Interface changes in a nanobody against the bacteriocin immunity protein of Weissella ceti

One helical tyrosine of the target meets two aromatic residues of the binder, a phenylalanine from the second binding loop and a tryptophan from the framework. The target is the bacteriocin immunity protein of Weissella ceti, and the binder is a nanobody, a single antibody domain with three variable loops (CDR1 to CDR3). All structures here are computed models, and whether a change helps or hurts binding is likewise a computational prediction that no measurement has confirmed.

Target sequence: MKTEDVLTLIQESALGLDTKQYPNLAQIFITFYAEKDKNIQGALARLNYALGQYQWDNQFKGPDFISKIRLSIKQVQNVRHGVGMSAAMLPIWFGH

Starting nanobody sequence: QVQLVESGGGSAQPGGSLRLSCAVSGSTRLPVYMGWFRQAPGKQRELVARIENFSGKTNYADSVKGRFTISRDNGWNTVYLQSNSLKPEDSAVYYCNVGIPKGSRTDTEDYWGQGTQVTVSS

The two are predicted to dock like this:
């Protein structure tokens, strides 16, 4: 799965989101779009972290796309970063 | 149910500034784009400025580049037009426009405000 495929999944999920029912998810997406052009890999890692916090805070209830997005980010970032000098399998802590 | 309410119009002298605001309420979807159009008497409605929300890309009419700046709030609920160095040719009714997904994610419906008058006189 390429970074472009993950971006498509994220945008399709954001376009379909009921923002009255899920205002916190709407803000999570807005934050991602504010950051992605500056540092796409950092924005993806922060999105994954924010979605994980949302799942924890909501007893893993919510739209099915959350798990799909998180899995897709992990697949892209594990392939791009590999194993080496990096400290973590989940690169969610890029300086934030 | 979607409502767009413009404010900030009025009168200005040449070289002056106005800040237009448009509050969007009643939507259950993130808007795809937000923008401003204007229509002078006897003329067709024309694009002034637009933000494409998911890309952050902005588009301006050539006649306002460098003078007008479009922006939005952190929640994509309000779009602004900072209109500097105003000229008499900027006099028009300014309409807020928002594109909101409808049913299918590829279907987008345009919503329009009622308009706010901007008048620039010598």
């Amino acid at each position: 799965m390429k970074t472009e495929d993950v971006l498509t999944l994220i945008q399709e999920s954001a376009l379909g989101l009921d923002t009255k029912q899920y205002p916190n998810l709407a803000q999570i997406f807005i934050t991602f779009y504010a950051e992605k052009d500056k540092n796409i890999q950092g924005a993806l890692a922060r999105l994954n972290y924010a979605l994980g916090q949302y799942q924890w805070d909501n007893q893993f209830k919510g739209p099915d796309f959350i798990s799909k997005i998180r899995l897709s980010i992990k697949q892209v970032q594990n392939v791009r970063h590999g194993v080496g000098m990096s400290a973590a399998m989940l690169p969610i802590w890029f300086g934030h | 149910q979607v409502q767009l309410v413009e404010s900030g119009g009025g009168s200005a002298q040449p070289g002056g500034s106005l800040r237009l605001s448009c509050a969007v309420s009643g939507s259950t979807r993130l808007p795809v784009y937000m923008g401003w159009f204007r229509q002078a008497p006897g003329k067709q409605r024309e694009l002034v400025a637009r933000i494409e929300n998911f890309s952050g890309k902005t588009n301006y009419a050539d006649s306002v580049k460098g003078r007008f700046t479009i922006s939005r709030d952190n929640g994509w609920n309000t779009v602004y037009l900072q209109s500097n160095s105003l000229k008499p040719e900027d006099s028009a009714v300014y309409y807020c426009n928002v594109g909101i997904p409808k049913g299918s994610r590829t279907d987008t419906e345009d919503y329009w405000g009622q308009g706010t008058q901007v008048t620039v006189s010598s």

Residues are numbered sequentially along each chain. The tyrosine is Tyr33 of the target, touched by the binder's Phe54 (CDR2) and Trp76 (framework). Phe54 also covers the target's Gln11, Ala14 and Leu15, and Trp76 covers Ile30. In CDR1, the backbone of Thr28 hydrogen-bonds to the target's loop residue Thr19, while Arg29 lies on Gly16 and Leu30 on Thr19 and Ile30. The backbone of framework residue Asn74 bonds to Gln27, and Arg105 (CDR3) rests on Glu12 and Leu15. This starting design is the first template.

1. The variant p.Thr28Val + p.Phe54Leu + p.Arg105Leu ranks far lower than the template. In the template, Thr28 bonds to Thr19 through its backbone and rests on Lys20, Phe54 covers Gln11, Ala14, Leu15 and Tyr33, and Arg105 lies on Glu12 and Leu15. With all three replaced, the model finds no dependable placement on the target. Leucine is smaller than phenylalanine and not aromatic, which probably suits the surface around Tyr33 less well, but the three changes cannot be separated. The template stays.

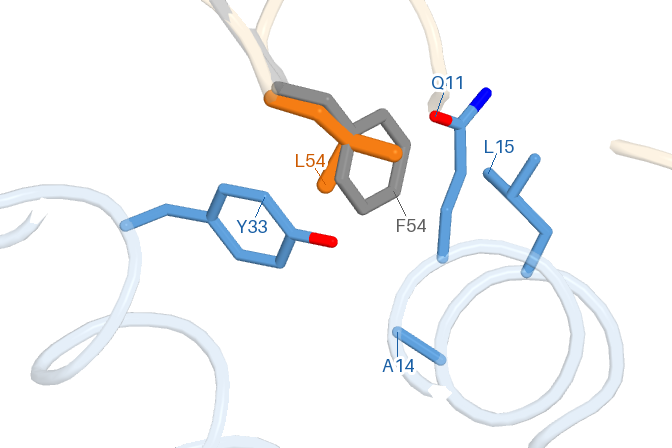
Close-up of p.Phe54Leu with target residues Gln11, Ala14, Leu15 and Tyr33; the old side chain is gray, the new one orange and the target blue. Dashes in these pictures mark polar contacts in a single prediction; some don't hold up in repeat predictions, and the text doesn't count them.

2. The variant p.Leu30Val, a single change in CDR1, also ranks far lower. Leu30 sits on the target's Thr19 and Ile30, and with valine there the modelled complex is no longer defined with confidence. Both side chains are hydrophobic, so the likely difference is size: valine is shorter and may fill the contact less well. The template is unchanged.

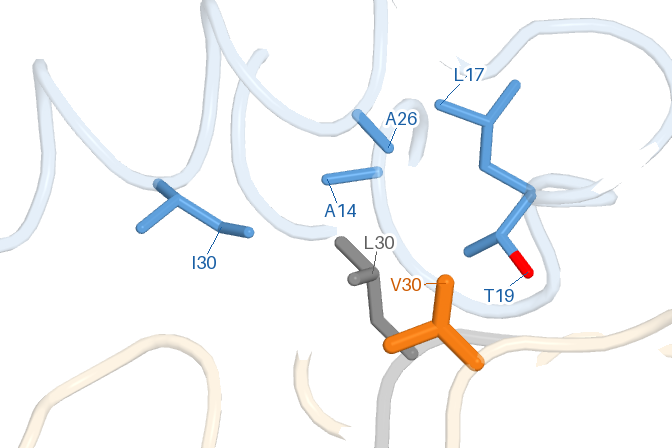
Close-up of p.Leu30Val with target residues Ala14, Leu17, Thr19, Ala26 and Ile30.

3. In p.Ser27Ile + p.Arg29Gly + p.Pro101Val, predicted affinity falls sharply. In the template, Ser27 (CDR1) only grazes Thr19, Arg29 lies on Gly16, and Pro101 (CDR3) makes slight contact with Leu15. None of these contacts can be traced in the variant, whose position on the target is uncertain. Glycine removes the whole side chain that reaches Gly16, a plausible contribution, though the effect belongs to the three changes together. The template is kept.

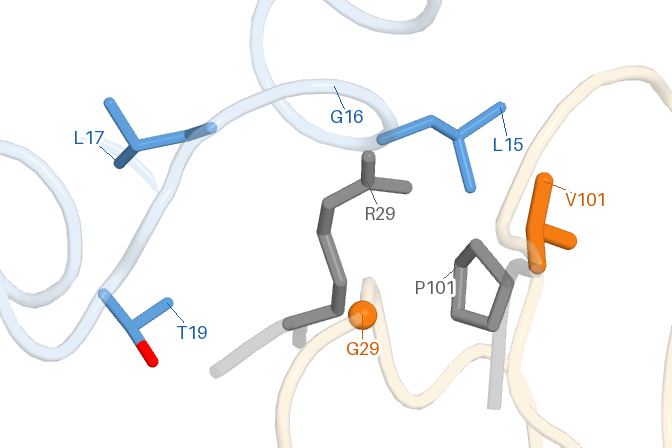
Close-up of p.Arg29Gly and p.Pro101Val, the variant laid onto the earlier design's pose, with target residues Leu15, Gly16, Leu17 and Thr19.

4. The variant p.Leu30Phe + p.Ser55Leu + p.Pro101Ile ranks lower, by a clear but not large margin. Phe30 keeps Thr19 and Ile30 and adds Ala14, Ala26 and Phe29. Ile101 now sits firmly on Leu15, where Pro101 has only a light touch. At position 55 in CDR2, serine grazes Asp37 and leucine grazes both Lys36 and Asp37. Contacts increase while the ranking drops, so the contacts do not explain this result. The template carries on as before.

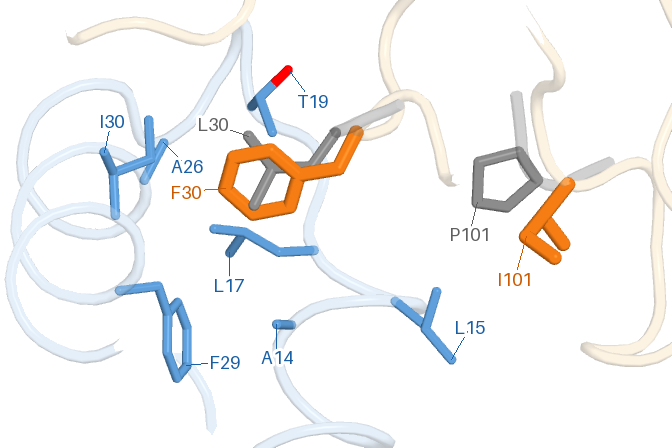
Close-up of p.Leu30Phe and p.Pro101Ile with target residues Ala14, Leu15, Leu17, Thr19, Ala26, Phe29 and Ile30.

5. With p.Arg29Asn + p.Pro101Ile, the modelled interaction gets weaker. The Asn29 side chain hydrogen-bonds to the backbone of the target's Leu15 and Leu17, replacing Arg29's contact with Gly16. Ile101 settles on Leu15, and the backbone of the binder's Ser27 gains a bond to Thr19. Here too the visible contacts look richer than the template's and leave the drop unexplained. The template does not change.

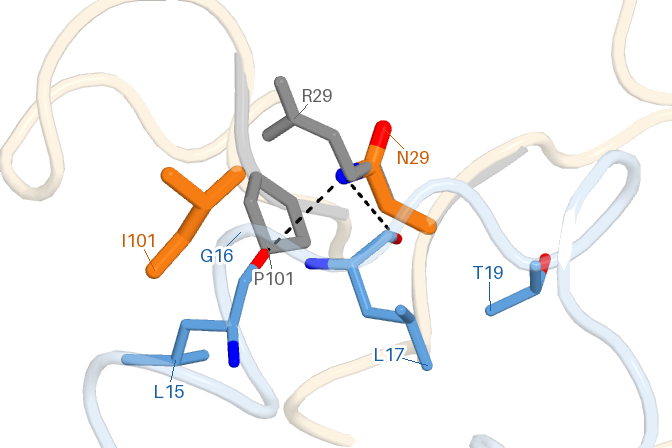
Close-up of p.Arg29Asn and p.Pro101Ile with target residues Leu15, Gly16, Leu17 and Thr19.

6. The variant p.Phe54Thr + p.Ser55Asn + p.Arg105Phe ranks far below the template. Phe54 gives up its place on Gln11, Ala14, Leu15 and Tyr33, Ser55 its slight touch on Asp37, and Arg105 its contact with Glu12 and Leu15. The model offers no trustworthy arrangement in return. Threonine is small and partly polar, probably a poor substitute for an aromatic ring beside Leu15 and Tyr33, although the other two changes may contribute. The template remains.

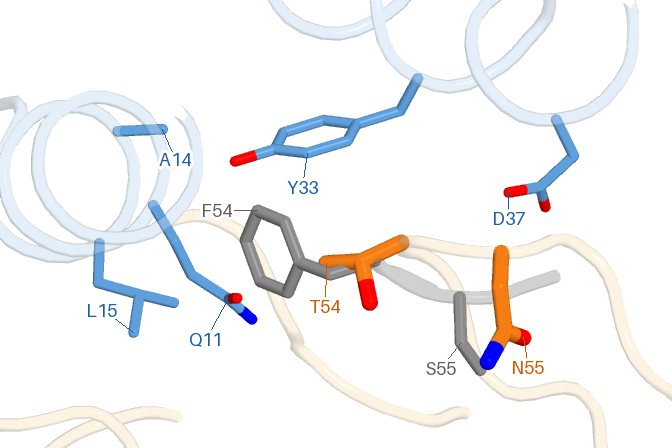
Close-up of p.Phe54Thr and p.Ser55Asn with target residues Gln11, Ala14, Leu15, Tyr33 and Asp37.

7. For p.Phe54Ala + p.Ser55Asn + p.Pro101Asn, predicted affinity again falls by a large amount. Alanine replaces the ring that covers Gln11, Ala14, Leu15 and Tyr33, while the residues at 55 and 101 touch Asp37 and Leu15 only lightly in the template. The variant has no well-defined seat on the target. Alanine leaves little side chain to cover this surface, which may account for much of the loss, but the variant does not isolate it. The template is retained.

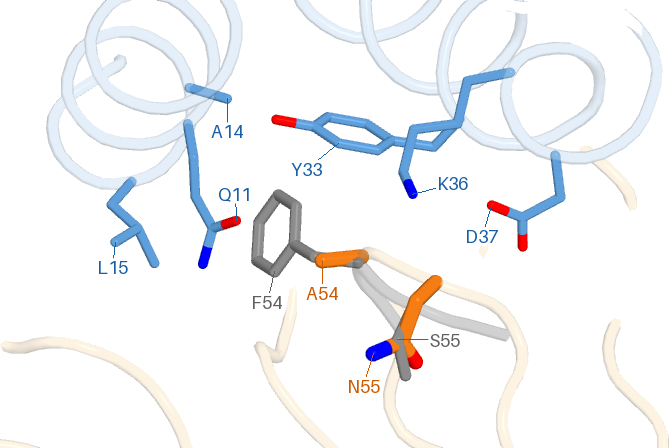
Close-up of p.Phe54Ala and p.Ser55Asn, the variant laid onto the earlier design's pose, with target residues Gln11, Ala14, Leu15, Tyr33, Lys36 and Asp37.

8. The variant p.Arg29Phe + p.Phe54Lys + p.Arg105Asn ranks far lower. It alters three template contacts at once: Arg29 on Gly16, Phe54 on its group around Tyr33, and Arg105 on Glu12 and Leu15. The modelled complex loses its definition. Lysine brings a positive charge to a spot where phenylalanine meets Ala14 and Leu15, which is a likely mismatch, though not one shown separately. The template stands.

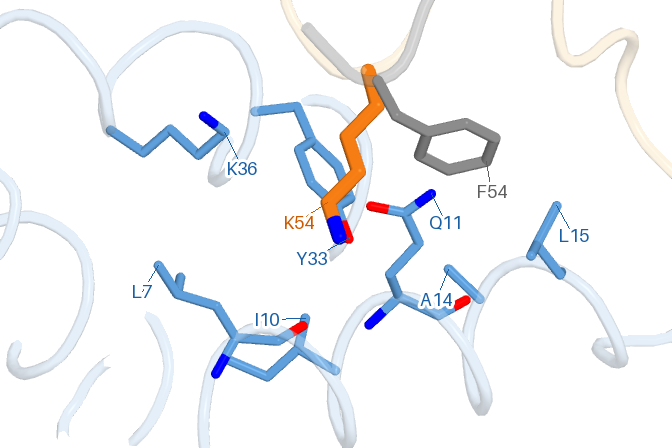
Close-up of p.Phe54Lys, the variant laid onto the earlier design's pose, with target residues Leu7, Ile10, Gln11, Ala14, Leu15, Tyr33 and Lys36.

9. In p.Val32Tyr + p.Phe54Leu + p.Thr108Ser, the modelled interaction gets much weaker, even though contacts can still be followed. Tyr32 (CDR1) rests on Leu15, which Val32 merely brushes. Leu54 keeps Gln11, Leu15 and Tyr33 but loses Ala14. Position 108 in CDR3 has no lasting target contact before or after. Elsewhere, Pro101 gains Leu15 as Arg105 lets it go. The smaller residue at 54 may matter, but these modest shifts do not fully account for so large a drop. The template is not replaced.

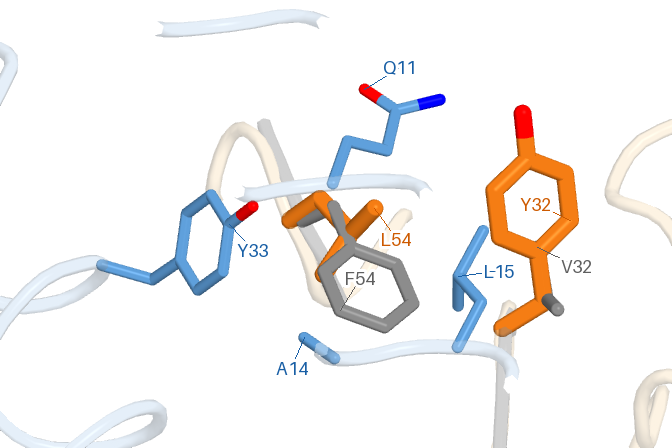
Close-up of p.Phe54Leu and p.Val32Tyr with target residues Gln11, Ala14, Leu15 and Tyr33.

10. The variant p.Thr28Ile + p.Phe54Leu + p.Ser55Thr ranks far lower. Thr28 contributes backbone bonds to Thr19 and a contact with Lys20, Phe54 covers the Tyr33 region, and Ser55 lightly meets Asp37. After the changes, the model cannot settle where the nanobody sits. The loss of the aromatic ring at 54 is a reasonable suspect, with the other two changes unresolved. The same template continues.

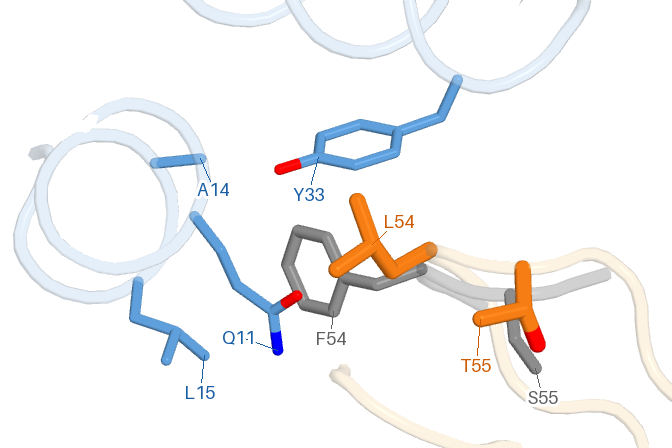
Close-up of p.Phe54Leu and p.Ser55Thr, the variant laid onto the earlier design's pose, with target residues Gln11, Ala14, Leu15 and Tyr33.

11. With p.Ser27Thr + p.Leu30Asn, both in CDR1, predicted affinity falls steeply. Ser27 has only a slight contact with Thr19, whereas Leu30 sits on Thr19 and Ile30. The variant yields no clear binding arrangement. Asparagine is polar and probably pairs poorly with the hydrophobic Ile30, though the change at 27 comes with it. The template is still the starting design.

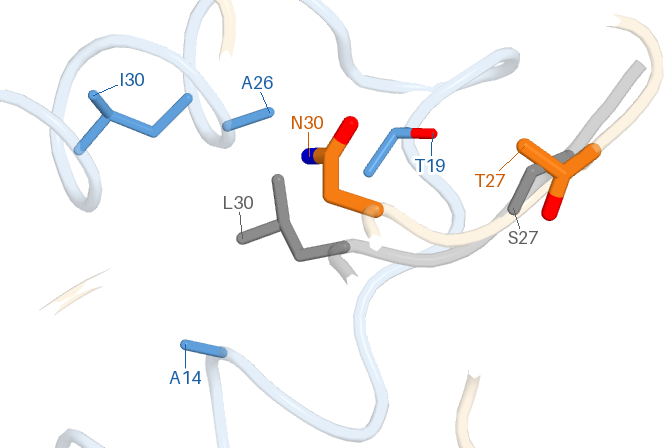
Close-up of p.Leu30Asn and p.Ser27Thr, the variant laid onto the earlier design's pose, with target residues Ala14, Thr19, Ala26 and Ile30.

12. The variant p.Thr28Gly + p.Arg105Ser ranks higher than the template and replaces it. Gly28 keeps the backbone bonds to Thr19 and gives up only the contact with Lys20. Ser105 stays on Leu15 but leaves Glu12. The backbone of Arg29 gains a bond to Thr19, which may help explain the rise. The two changes arrive together, so neither can be credited alone.

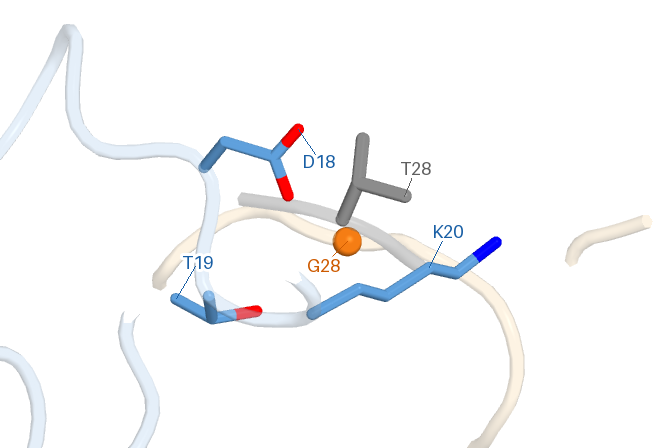
Close-up of p.Thr28Gly with target residues Asp18, Thr19 and Lys20.

13. The variant p.Gly28Glu, a single change to the new template, ranks lower. Glu28 retains the backbone bonds to Thr19 and adds a contact with Lys20, but its negative charge lies close to the target's Asp18. Arg29 loses both its side-chain bond to the backbone of Leu15 and its own backbone bond to Thr19. Repulsion between the like charges is a probable reason. The template keeps Gly28.

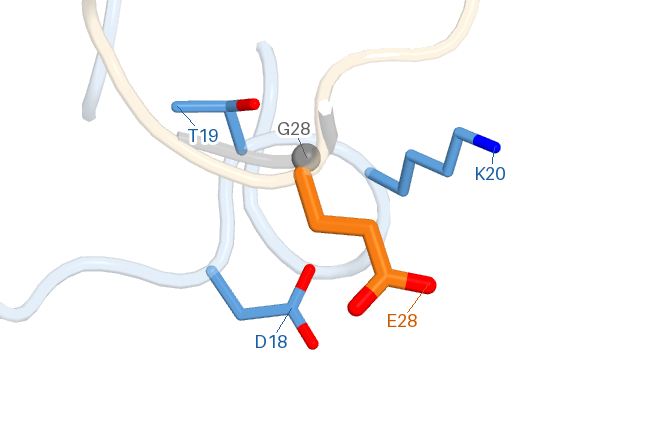
Close-up of p.Gly28Glu with target residues Asp18, Thr19 and Lys20.

14. For p.Ser104Arg, a single change in CDR3, predicted affinity rises. Ser104 has no stable contact with the target, while Arg104 lies against Glu12. The opposite charges of arginine and glutamate probably favor this approach. The variant becomes the template, now carrying Gly28, Arg104 and Ser105.

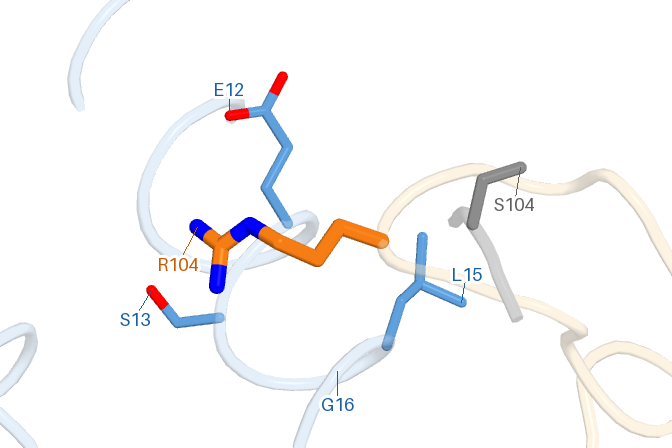
Close-up of p.Ser104Arg, the old binder laid onto the new pose, with target residues Glu12, Ser13, Leu15 and Gly16.

15. The variant p.Gly28Ile + p.Phe54Ile + p.Arg104Tyr ranks far lower than this template. Gly28 bonds to Thr19 through its backbone, Phe54 covers Gln11, Ala14, Leu15 and Tyr33, and Arg104 sits on Glu12. No credible placement survives the combined changes. Isoleucine is hydrophobic but lacks an aromatic ring, a possible weakness beside Tyr33, and tyrosine lacks arginine's positive charge near Glu12. The shares of each remain unknown, and the template holds.

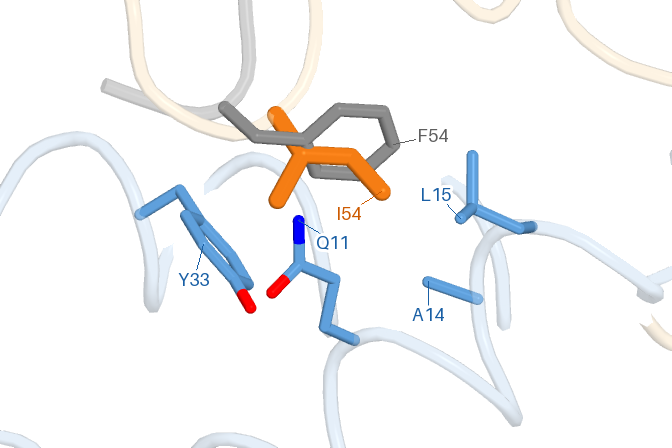
Close-up of p.Phe54Ile with target residues Gln11, Ala14, Leu15 and Tyr33.

16. In p.Ser55Asn + p.Ser105Ile, the modelled interaction gets weaker. Asn55 grazes Asp37 much as Ser55 does. At 105, serine's light touch on Leu15 disappears with isoleucine, which has no lasting contact of its own. That small loss points in the same direction as the ranking but hardly proves the cause. The template is unaltered.

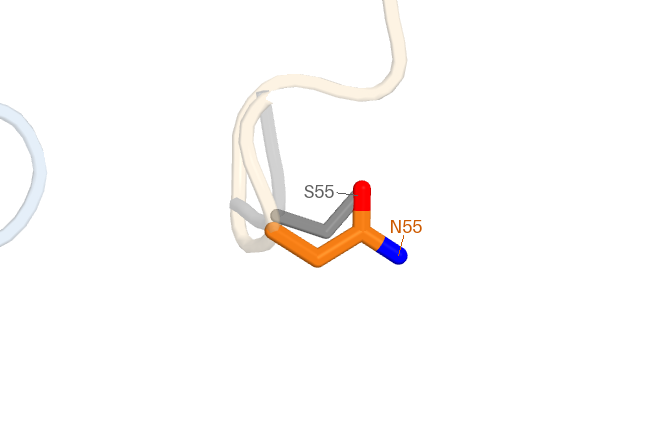
Close-up of p.Ser55Asn, with no target residue close enough to be drawn.

17. The variant p.Ser55Asn + p.Thr106Leu + p.Thr108Ser ranks higher and becomes the template. Asn55 still only skims Asp37, and position 108 remains without steady contact. The visible difference is in CDR3, where Thr106 lightly meets Gln11 and Leu15 but Leu106 sits firmly on Leu15. A hydrophobic pairing of two leucines is a likely contributor, though the other changes are not ruled out.

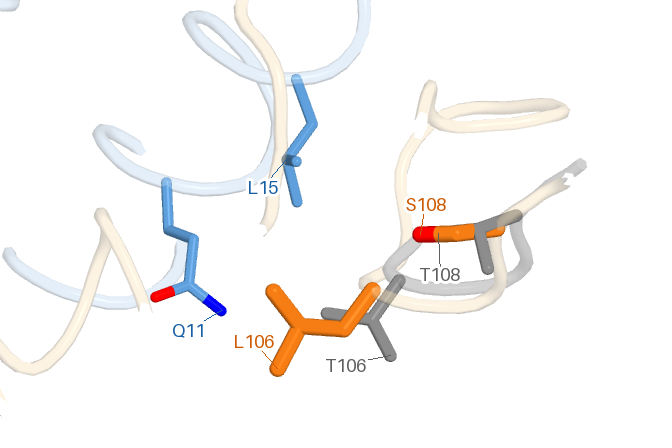
Close-up of p.Thr106Leu and p.Thr108Ser with target residues Gln11 and Leu15.

This last variant is the overall best and ranks far higher than the starting design. It combines p.Thr28Gly + p.Ser55Asn + p.Ser104Arg + p.Arg105Ser + p.Thr106Leu + p.Thr108Ser, and its modelled interface is well defined. Arg104's contact with Glu12 is no longer among the steady ones, so its role in the finished design is less certain.

Final nanobody sequence: QVQLVESGGGSAQPGGSLRLSCAVSGSGRLPVYMGWFRQAPGKQRELVARIENFNGKTNYADSVKGRFTISRDNGWNTVYLQSNSLKPEDSAVYYCNVGIPKGRSLDSEDYWGQGTQVTVSS

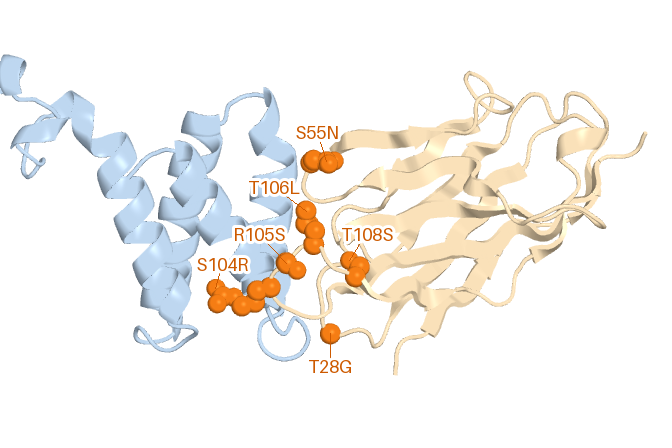
The whole final complex, with the target pale blue, the binder pale orange and the side chains that differ from the start as orange spheres.

What this target wants from a binder

The predictions favor a hydrophobic center flanked by backbone bonds. Position 54 calls for a large aromatic side chain over Gln11, Leu15 and Tyr33: every variant without Phe54 ranks far lower, whether it carries leucine, isoleucine, alanine, threonine or lysine, although other changes always come along. Position 30 favors leucine against Thr19 and Ile30. Valine alone is strongly unfavorable, and the variants with asparagine or phenylalanine also rank lower.

Along the Thr19 loop, position 28 works through its backbone, so glycine suffices. A negative charge near Asp18 is best avoided, and the valine and isoleucine variants fare poorly in combination. Arg29 is worth keeping, since its side chain reaches the backbone of Leu15 and its backbone reaches Thr19; glycine, asparagine and phenylalanine appear only in lower-ranked combinations. Asn74 and Trp76 supply further contacts, with Gln27 and with Ile30 and Tyr33, but are never varied.

In CDR3, the predictions favor arginine at 104 near the acidic Glu12, serine at 105 and leucine at 106 against Leu15. Only the arginine is supported by a single change. Replacements of Pro101 appear only in lower-ranked combinations, so keeping it is the cautious choice. Added contacts alone are a poor guide, as the variants with Phe30 or Asn29 show.